Interviewer: What stands out at this site?

Designer: A lone tyrosine on a loop of the target, an RH1 domain-containing protein from Bilateria. The helices on either side present a long hydrophobic surface bordered by charged residues. Our minibinder, 90 residues long, lies against it with two helices. All structures and binding changes discussed here are computed, and none is confirmed by measurement.

Interviewer: The target sequence is: MSERVSGLANSIYREFERLIGKYDEDVVKELMPLVVAVLENLDSVFAENQEHEVELELLKEDNEQLITQYEREKALRKHAEEAASRDAPIRRQVIVSAHLYRAEQHVAESVASVQSVYGG

The starting binder is: MSEERIIERLAAIKESLLIIGLKLLKAAERIAKNGGLSDDEIEFADAVESIGGALMKLMSLVMDEIEKLIKRREERRERRRERRERRERR

Here is the predicted structure of the unmutated complex.
Amino acid sequence: MSERVSGLANSIYREFERLIGKYDEDVVKELMPLVVAVLENLDSVFAENQEHEVELELLKEDNEQLITQYEREKALRKHAEEAASRDAPIRRQVIVSAHLYRAEQHVAESVASVQSVYGG
Amino acid sequence: MSEERIIERLAAIKESLLIIGLKLLKAAERIAKNGGLSDDEIEFADAVESIGGALMKLMSLVMDEIEKLIKRREERRERRRERRERRERR
Repeated sequence: MSERVSGLANSIYREFERLIGKYDEDVVKELMPLVVAVLENLDSVFAENQEHEVELELLKEDNEQLITQYEREKALRKHAEEAASRDAPIRRQVIVSAHLYRAEQHVAESVASVQSVYGG
Repeated sequence: MSEERIIERLAAIKESLLIIGLKLLKAAERIAKNGGLSDDEIEFADAVESIGGALMKLMSLVMDEIEKLIKRREERRERRRERRERRERR
């Protein structure tokens, strides 16, 4: 995209330089600085937009990595809690919490099928 | 700079490109309309039309970029709307 813009801009600059050297017309003298300003502004906006697109893509990838790490840590913590509670006397409270969590998960999974009904 | 400001800047640039391009093409038409054109006047009018045409091509590229950004914004708004609807169905 920037390459096509640069090519058109260069051809425009070259034509203006040729006209200024050969003709003394008010159209060329009056419009040339306006065209230059617009083309420079356009190049700046395209460059800035390209930088934002790259930044957004990197942030998206970082977010996906963080979600993956969170899910791994969540699974490891759950595994460690199950191992620790094998000898612990307060398993009833953990079991109730797990059942409530699972019920809430079923509701959340129903979100993926807005057109279909998930039973809880 | 926010995506909304980028769209606004591109729209303003599009309008400027259109206005400048039309002024150049109108000037070339005026030169050709005076009749009895010399080879130098024909060459000048052709160059001015070439510049105007290139500006119109740039305007088309700017329009394509604006449409791309608007489409991405609408897809983001649709995603938010779907998440809100999922929460409200309870």

Each trial makes one change to the template, the best design so far. Would changing the binder's valine 62 to tyrosine give a stronger or a weaker candidate?

Designer: Much weaker, by prediction. Val62, on the binder's second helix, rests against the target's Leu42. With tyrosine, no reliable bound arrangement emerges. A large ring with a polar tip probably cannot fit where a small, branched side chain sits.

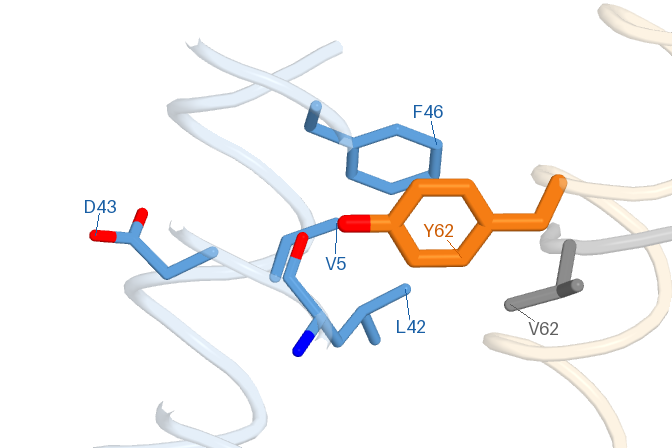
Valine 62 to tyrosine, overlaid on the earlier pose near the target's Val5, Leu42, Asp43 and Phe46, with the old side chain gray, the new one orange and target residues blue. The close-ups each come from a single predicted structure, whose polar contacts are dashed; the discussion ignores those that don't recur across predictions.

Interviewer: Does changing phenylalanine 44 to leucine make the binder less effective?

Designer: Yes, it is predicted to bind less well. Phe44, early in the second helix, touches the target's Leu19, Glu25, Val28 and that loop tyrosine, Tyr23. The leucine variant's placement is uncertain. Leucine is still hydrophobic, but may lack the broad, flat face needed to cover this corner.

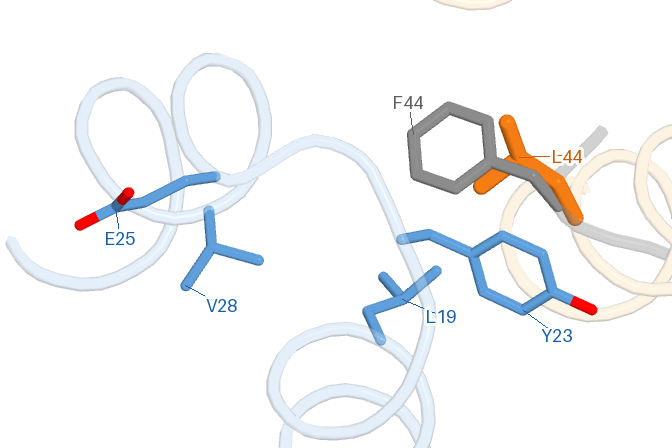
Phenylalanine 44 to leucine, with the target's Leu19, Tyr23, Glu25 and Val28.

Interviewer: If arginine 73 were changed to methionine, would you call the result a stronger or weaker binder?

Designer: Weaker, as modelled. Arg73 lies far along the second helix and has no consistent partner on the target, yet the variant cannot be placed with confidence. The contacts don't explain this result.

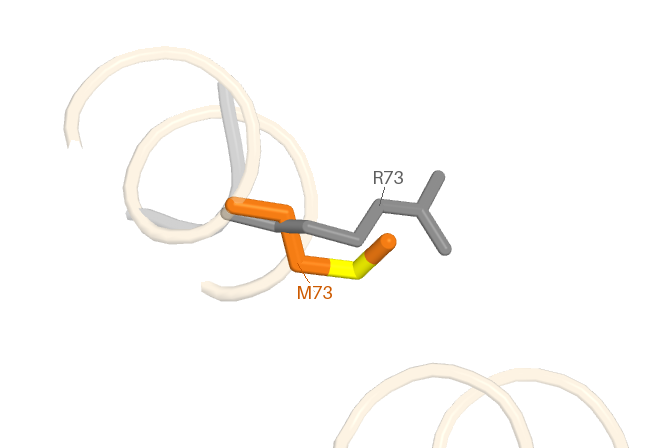
Arginine 73 to methionine, overlaid on the earlier pose, with no target residue near enough to draw.

Interviewer: Would alanine 47 to isoleucine make a stronger or a weaker candidate?

Designer: Stronger, the prediction suggests. Ala47, on the second helix, reaches only the target's Leu19. Isoleucine keeps that contact and extends to Glu15, Arg18 and Tyr23. It seems to fill spare room, since even charged residues have carbon stems that a hydrophobic group can lean on. Some contacts elsewhere come and go, including a new one between the binder's Leu58 and the target's Leu39. Ile47 enters the template.

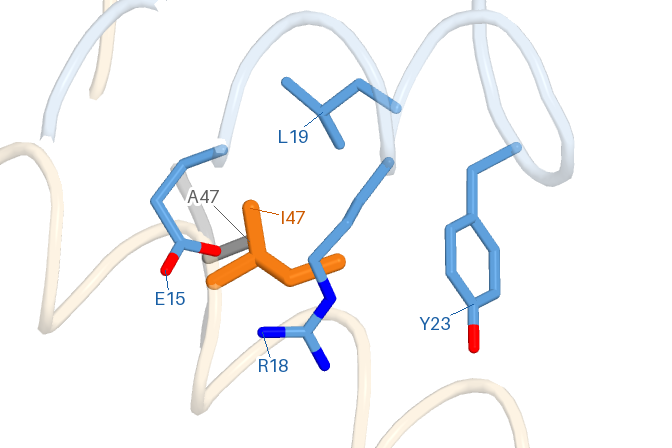
Alanine 47 to isoleucine, with the target's Glu15, Arg18, Leu19 and Tyr23.

Interviewer: Does leucine 58 to tyrosine render the binder less effective?

Designer: Yes, far less effective in the prediction. Leu58, midway along the second helix, sits between the target's Leu8 and Leu39. Tyrosine leaves the complex without a dependable structure. Its rigid ring and hydroxyl probably suit this oily recess poorly.

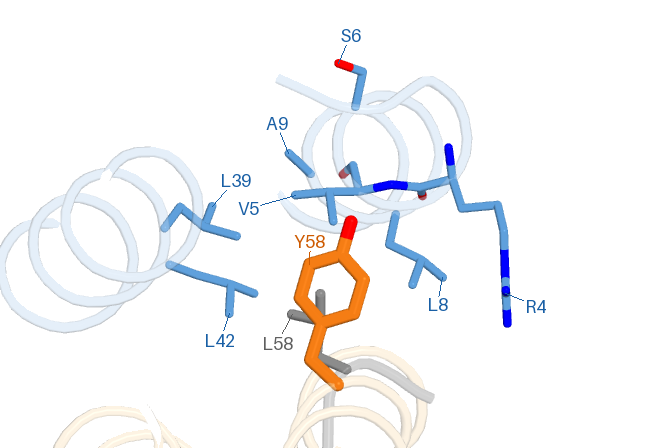
Leucine 58 to tyrosine, overlaid on the earlier pose among target residues including Val5, Leu8, Leu39 and Leu42.

Interviewer: And with leucine 24 changed to isoleucine, is the binder stronger or weaker?

Designer: Its computed binding is weaker. Leu24, on the first helix, lies against the target's Leu31, which isoleucine only grazes. The binder also shifts: its Ile47 loses the target's Tyr23, and its Leu58 trades Leu39 for Val5. Isoleucine has the same atoms as leucine but branches nearer the backbone, so shape is the likely cause.

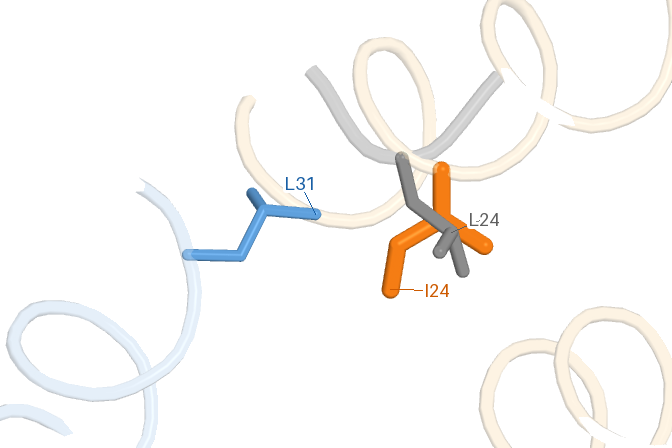
Leucine 24 to isoleucine, with the target's Leu31.

Interviewer: Is the serine 2 to arginine variant a stronger or a weaker candidate?

Designer: A stronger one, according to the prediction. Ser2, at the start of the first helix, just brushes the target's His52. Arginine settles against that histidine and forms salt bridges with Glu48, Glu51 and Glu55. A long, positive side chain is a natural match for this acidic cluster. The binder's Leu10 also picks up the target's Phe46. Arg2 joins Ile47 in the template.

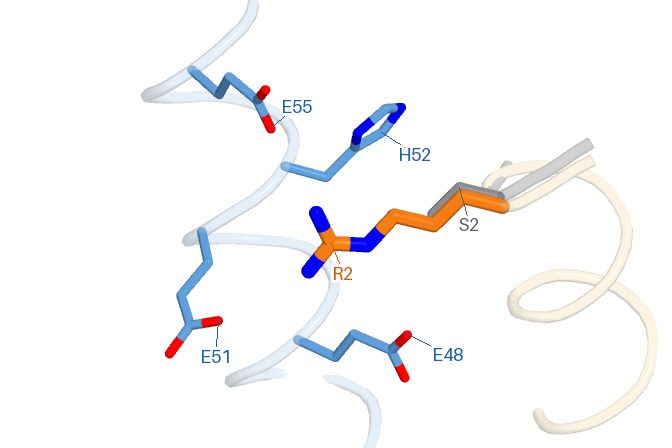
Serine 2 to arginine, with the target's Glu48, Glu51, His52 and Glu55.

Interviewer: Does leucine 17 to aspartate reduce the binder's effectiveness?

Designer: Yes, predicted binding falls sharply. Leu17, in the middle of the first helix, covers the target's Val38. The aspartate variant finds no convincing way to sit on the target. Burying a charge against a hydrophobic surface means stripping away its water with nothing in return, which probably accounts for the loss.

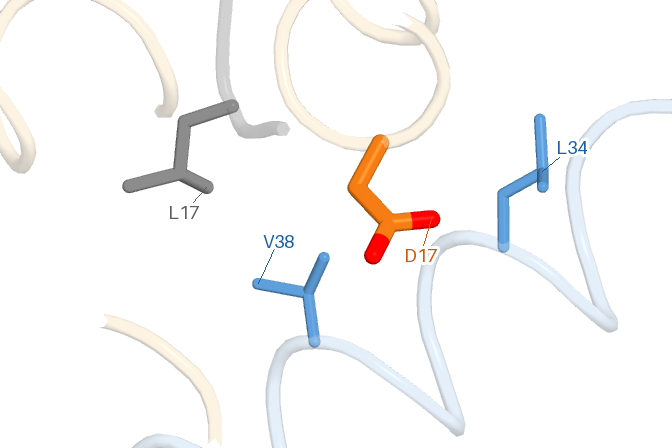
Leucine 17 to aspartate, overlaid on the earlier pose beside the target's Leu34 and Val38.

Interviewer: If leucine 58 were changed to histidine, would you expect stronger or weaker binding?

Designer: I would expect much weaker binding. In place of leucine's contacts with the target's Leu8 and Leu39, there is again no trustworthy arrangement. Histidine is smaller than tyrosine, so bulk may not be the whole problem. Both are rigid rings bearing polar atoms, and this recess appears to prefer an aliphatic side chain.

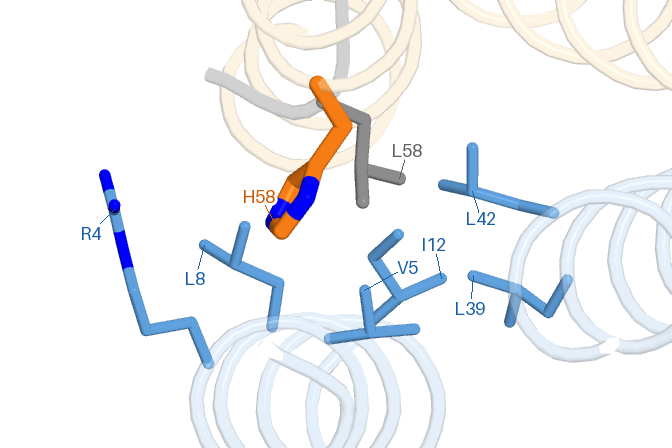
Leucine 58 to histidine, overlaid on the earlier pose among target residues including Leu8, Ile12, Leu39 and Leu42.

Interviewer: Would arginine 9 to isoleucine give a stronger or a weaker candidate?

Designer: A far weaker one, as computed. Arg9, on the first helix, hydrogen-bonds to the target's Ser44, lies along Val45 and makes a salt bridge with Glu48. With isoleucine, the binder's position becomes doubtful. Isoleucine could offer hydrophobic contact but neither polar interaction, and this border of the site seems to need that polar reach.

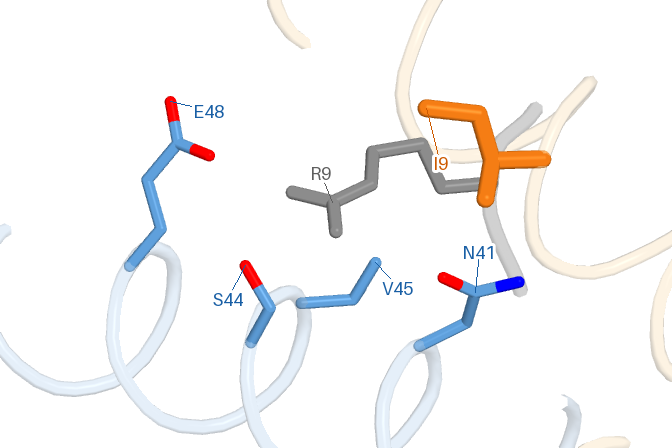
Arginine 9 to isoleucine, with the target's Asn41, Ser44, Val45 and Glu48.

Interviewer: Does serine 50 to lysine make the binder less effective?

Designer: No, it is predicted to be about equally effective. Ser50, on the second helix, touches the target's Glu15. Lysine does too, but forms no salt bridge and brings its charge near the target's Arg18. Attraction and repulsion may roughly cancel. The template keeps serine.

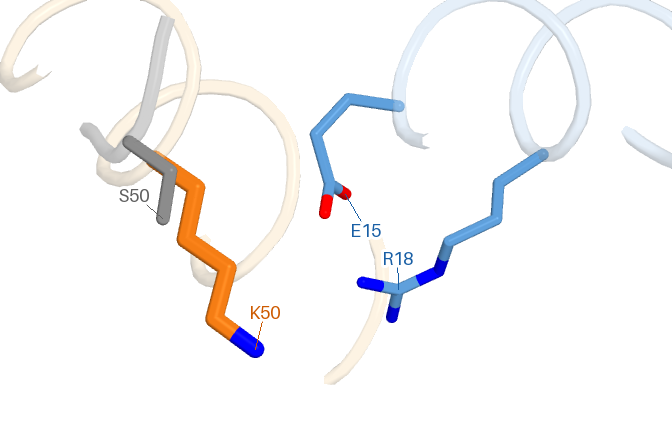
Serine 50 to lysine, with the target's Glu15 and Arg18.

Interviewer: Next door, would isoleucine 51 to arginine leave a stronger or weaker binder?

Designer: Much weaker, by prediction. Ile51 nestles against the target's Glu15 and Phe16, whereas the arginine variant has no well-defined placement. The glutamate might look like a partner, but this position also faces an aromatic ring, where a long, charged side chain is probably hard to bury.

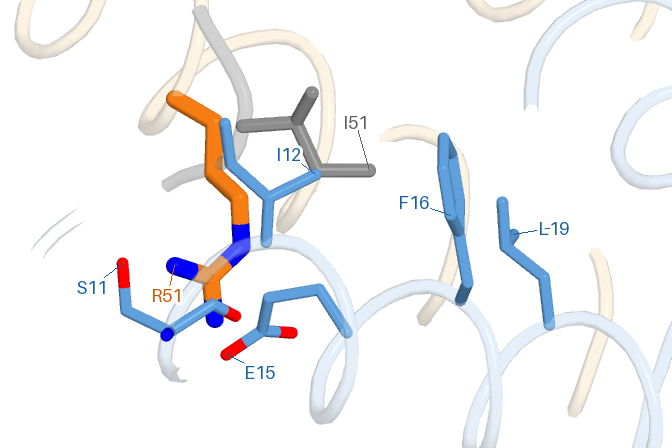
Isoleucine 51 to arginine, overlaid on the earlier pose near the target's Ser11, Ile12, Glu15, Phe16 and Leu19.

Interviewer: Is arginine 30 to histidine a route to a stronger or a weaker candidate?

Designer: Neither; the two look equivalent in the prediction. Arg30, late in the first helix, only skims the target's Asp24, Val27 and Glu30, and histidine is similarly distant from Glu25 and Val27. Other contacts rearrange with no net benefit. This position seems peripheral, and arginine stays.

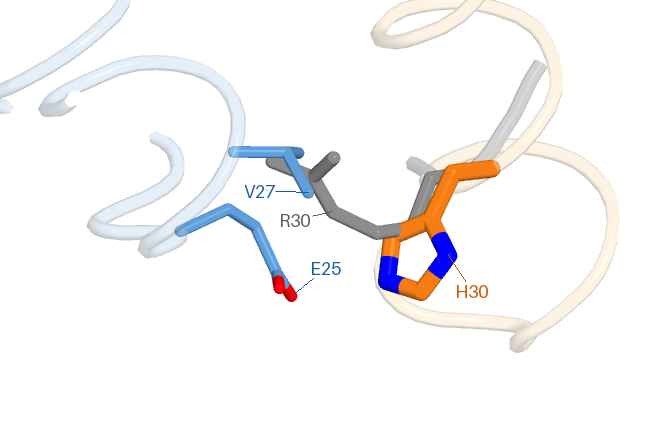
Arginine 30 to histidine, with the old binder overlaid on the new pose beside the target's Glu25 and Val27.

Interviewer: Does arginine 72 to lysine render the binder less effective?

Designer: No, modelled binding is about the same. Arg72, far along the second helix, forms a salt bridge with the target's Glu53, and lysine preserves it. Either positive group appears to serve, so the template is unchanged.

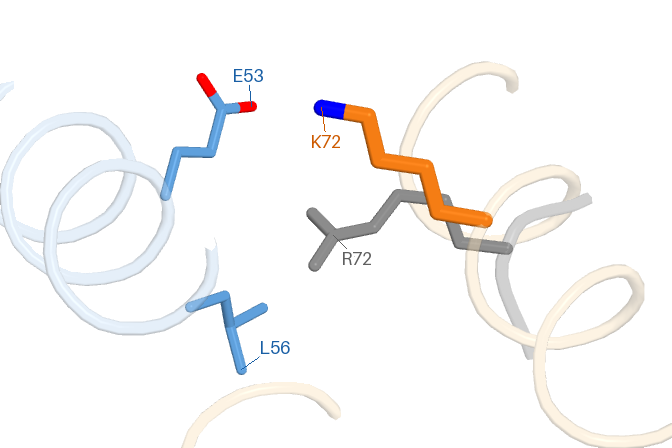
Arginine 72 to lysine, with the target's Glu53 and Leu56.

Interviewer: If lysine 23 were changed to asparagine, would you call the binder stronger or weaker?

Designer: Stronger, as predicted. Lys23, on the first helix, has a salt bridge with the target's Glu30 and touches Leu31 and Leu34. Asparagine makes no lasting contact, so local interactions don't explain the gain. Elsewhere, the binder's Glu3 meets the target's His52, Arg9 hydrogen-bonds to Asn41 and Ser16 reaches Val38, while the binder's Ile20 loosens from Leu34, Val35 and Val38. The helix may settle more favorably, but that is a guess. Asn23 is carried forward.

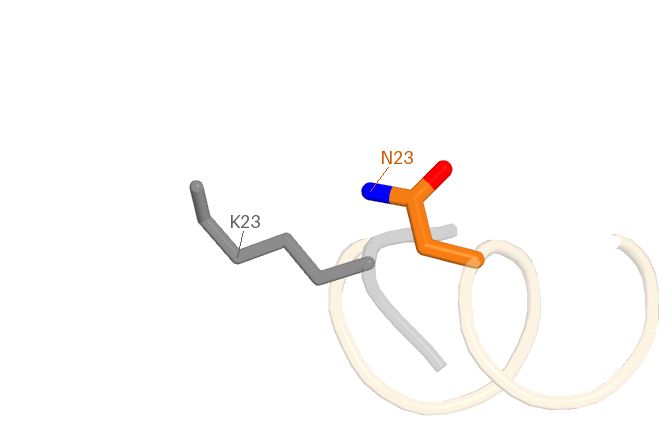
Lysine 23 to asparagine, with the old binder overlaid on the new pose and no target residue near enough to draw.

Interviewer: Would isoleucine 20 to leucine make a stronger or a weaker candidate?

Designer: Neither, the prediction suggests. Ile20, on the first helix, now only hovers by the target's Leu31, Leu34, Val35 and Val38. Leucine makes firmer contact with Val35, but that apparently adds too little to matter. Isoleucine remains.

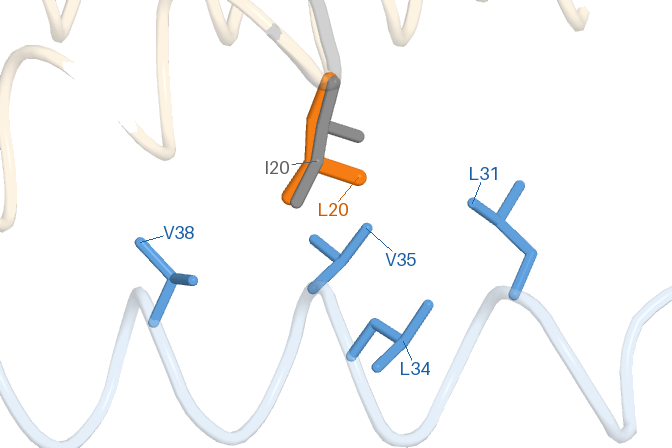
Isoleucine 20 to leucine, with the target's Leu31, Leu34, Val35 and Val38.

Interviewer: Does lysine 57 to glutamine make the binder less effective?

Designer: No, computed binding is comparable. Both side chains lean on the target's Leu8 from the second helix, and with glutamine the binder's Leu61 also reaches the target's Val5. The carbon stem probably matters more here than the charge. The template retains lysine.

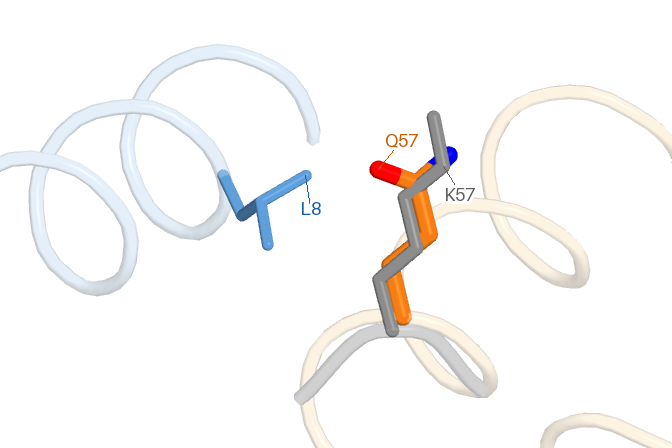
Lysine 57 to glutamine, with the target's Leu8.

Interviewer: Which design comes out best overall?

Designer: The one combining alanine 47 to isoleucine, serine 2 to arginine and lysine 23 to asparagine. It is predicted to bind far better than the start, with a confidently modelled interface. Its sequence is: MREERIIERLAAIKESLLIIGLNLLKAAERIAKNGGLSDDEIEFADIVESIGGALMKLMSLVMDEIEKLIKRREERRERRRERRERRERR

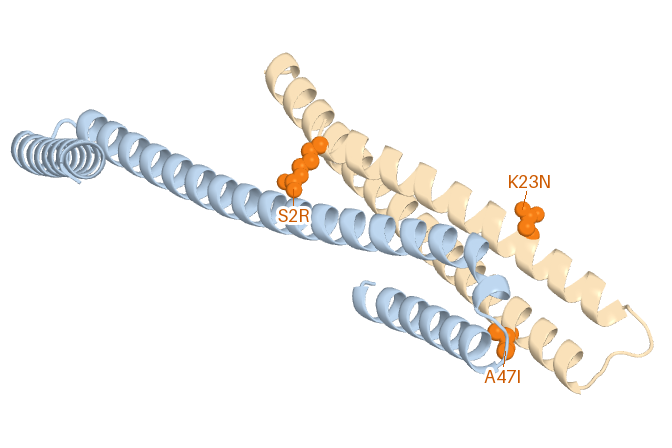
The whole final complex, with the target pale blue, the binder pale orange and the side chains that differ from the start as orange spheres.

Interviewer: So what does this target want from a binder?

Designer: The predictions favor a closely fitted hydrophobic core. That means the binder's Leu17 on the target's Val38, Leu24 on Leu31, Ile51 on Phe16, Leu58 on Leu8 and a compact Val62 on Leu42. Near the target's Leu19 and Tyr23, they favor an aromatic ring at binder position 44 and isoleucine over alanine at 47.

Along the acidic border, they favor long, positive side chains: Arg2 and Arg9 toward the target's Glu48 and its neighbors, and arginine or lysine at 72 toward Glu53. Binder position 23 does better with asparagine than lysine, and 73 with arginine than methionine, both for unclear reasons. Positions 20, 30, 50 and 57 tolerate the alternatives tried.

They weigh against charges at binder positions 17 and 51, polar rings at 58 and 62, and a purely hydrophobic replacement for Arg9. Even a swap as mild as leucine to isoleucine can cost predicted binding where the fit depends on shape.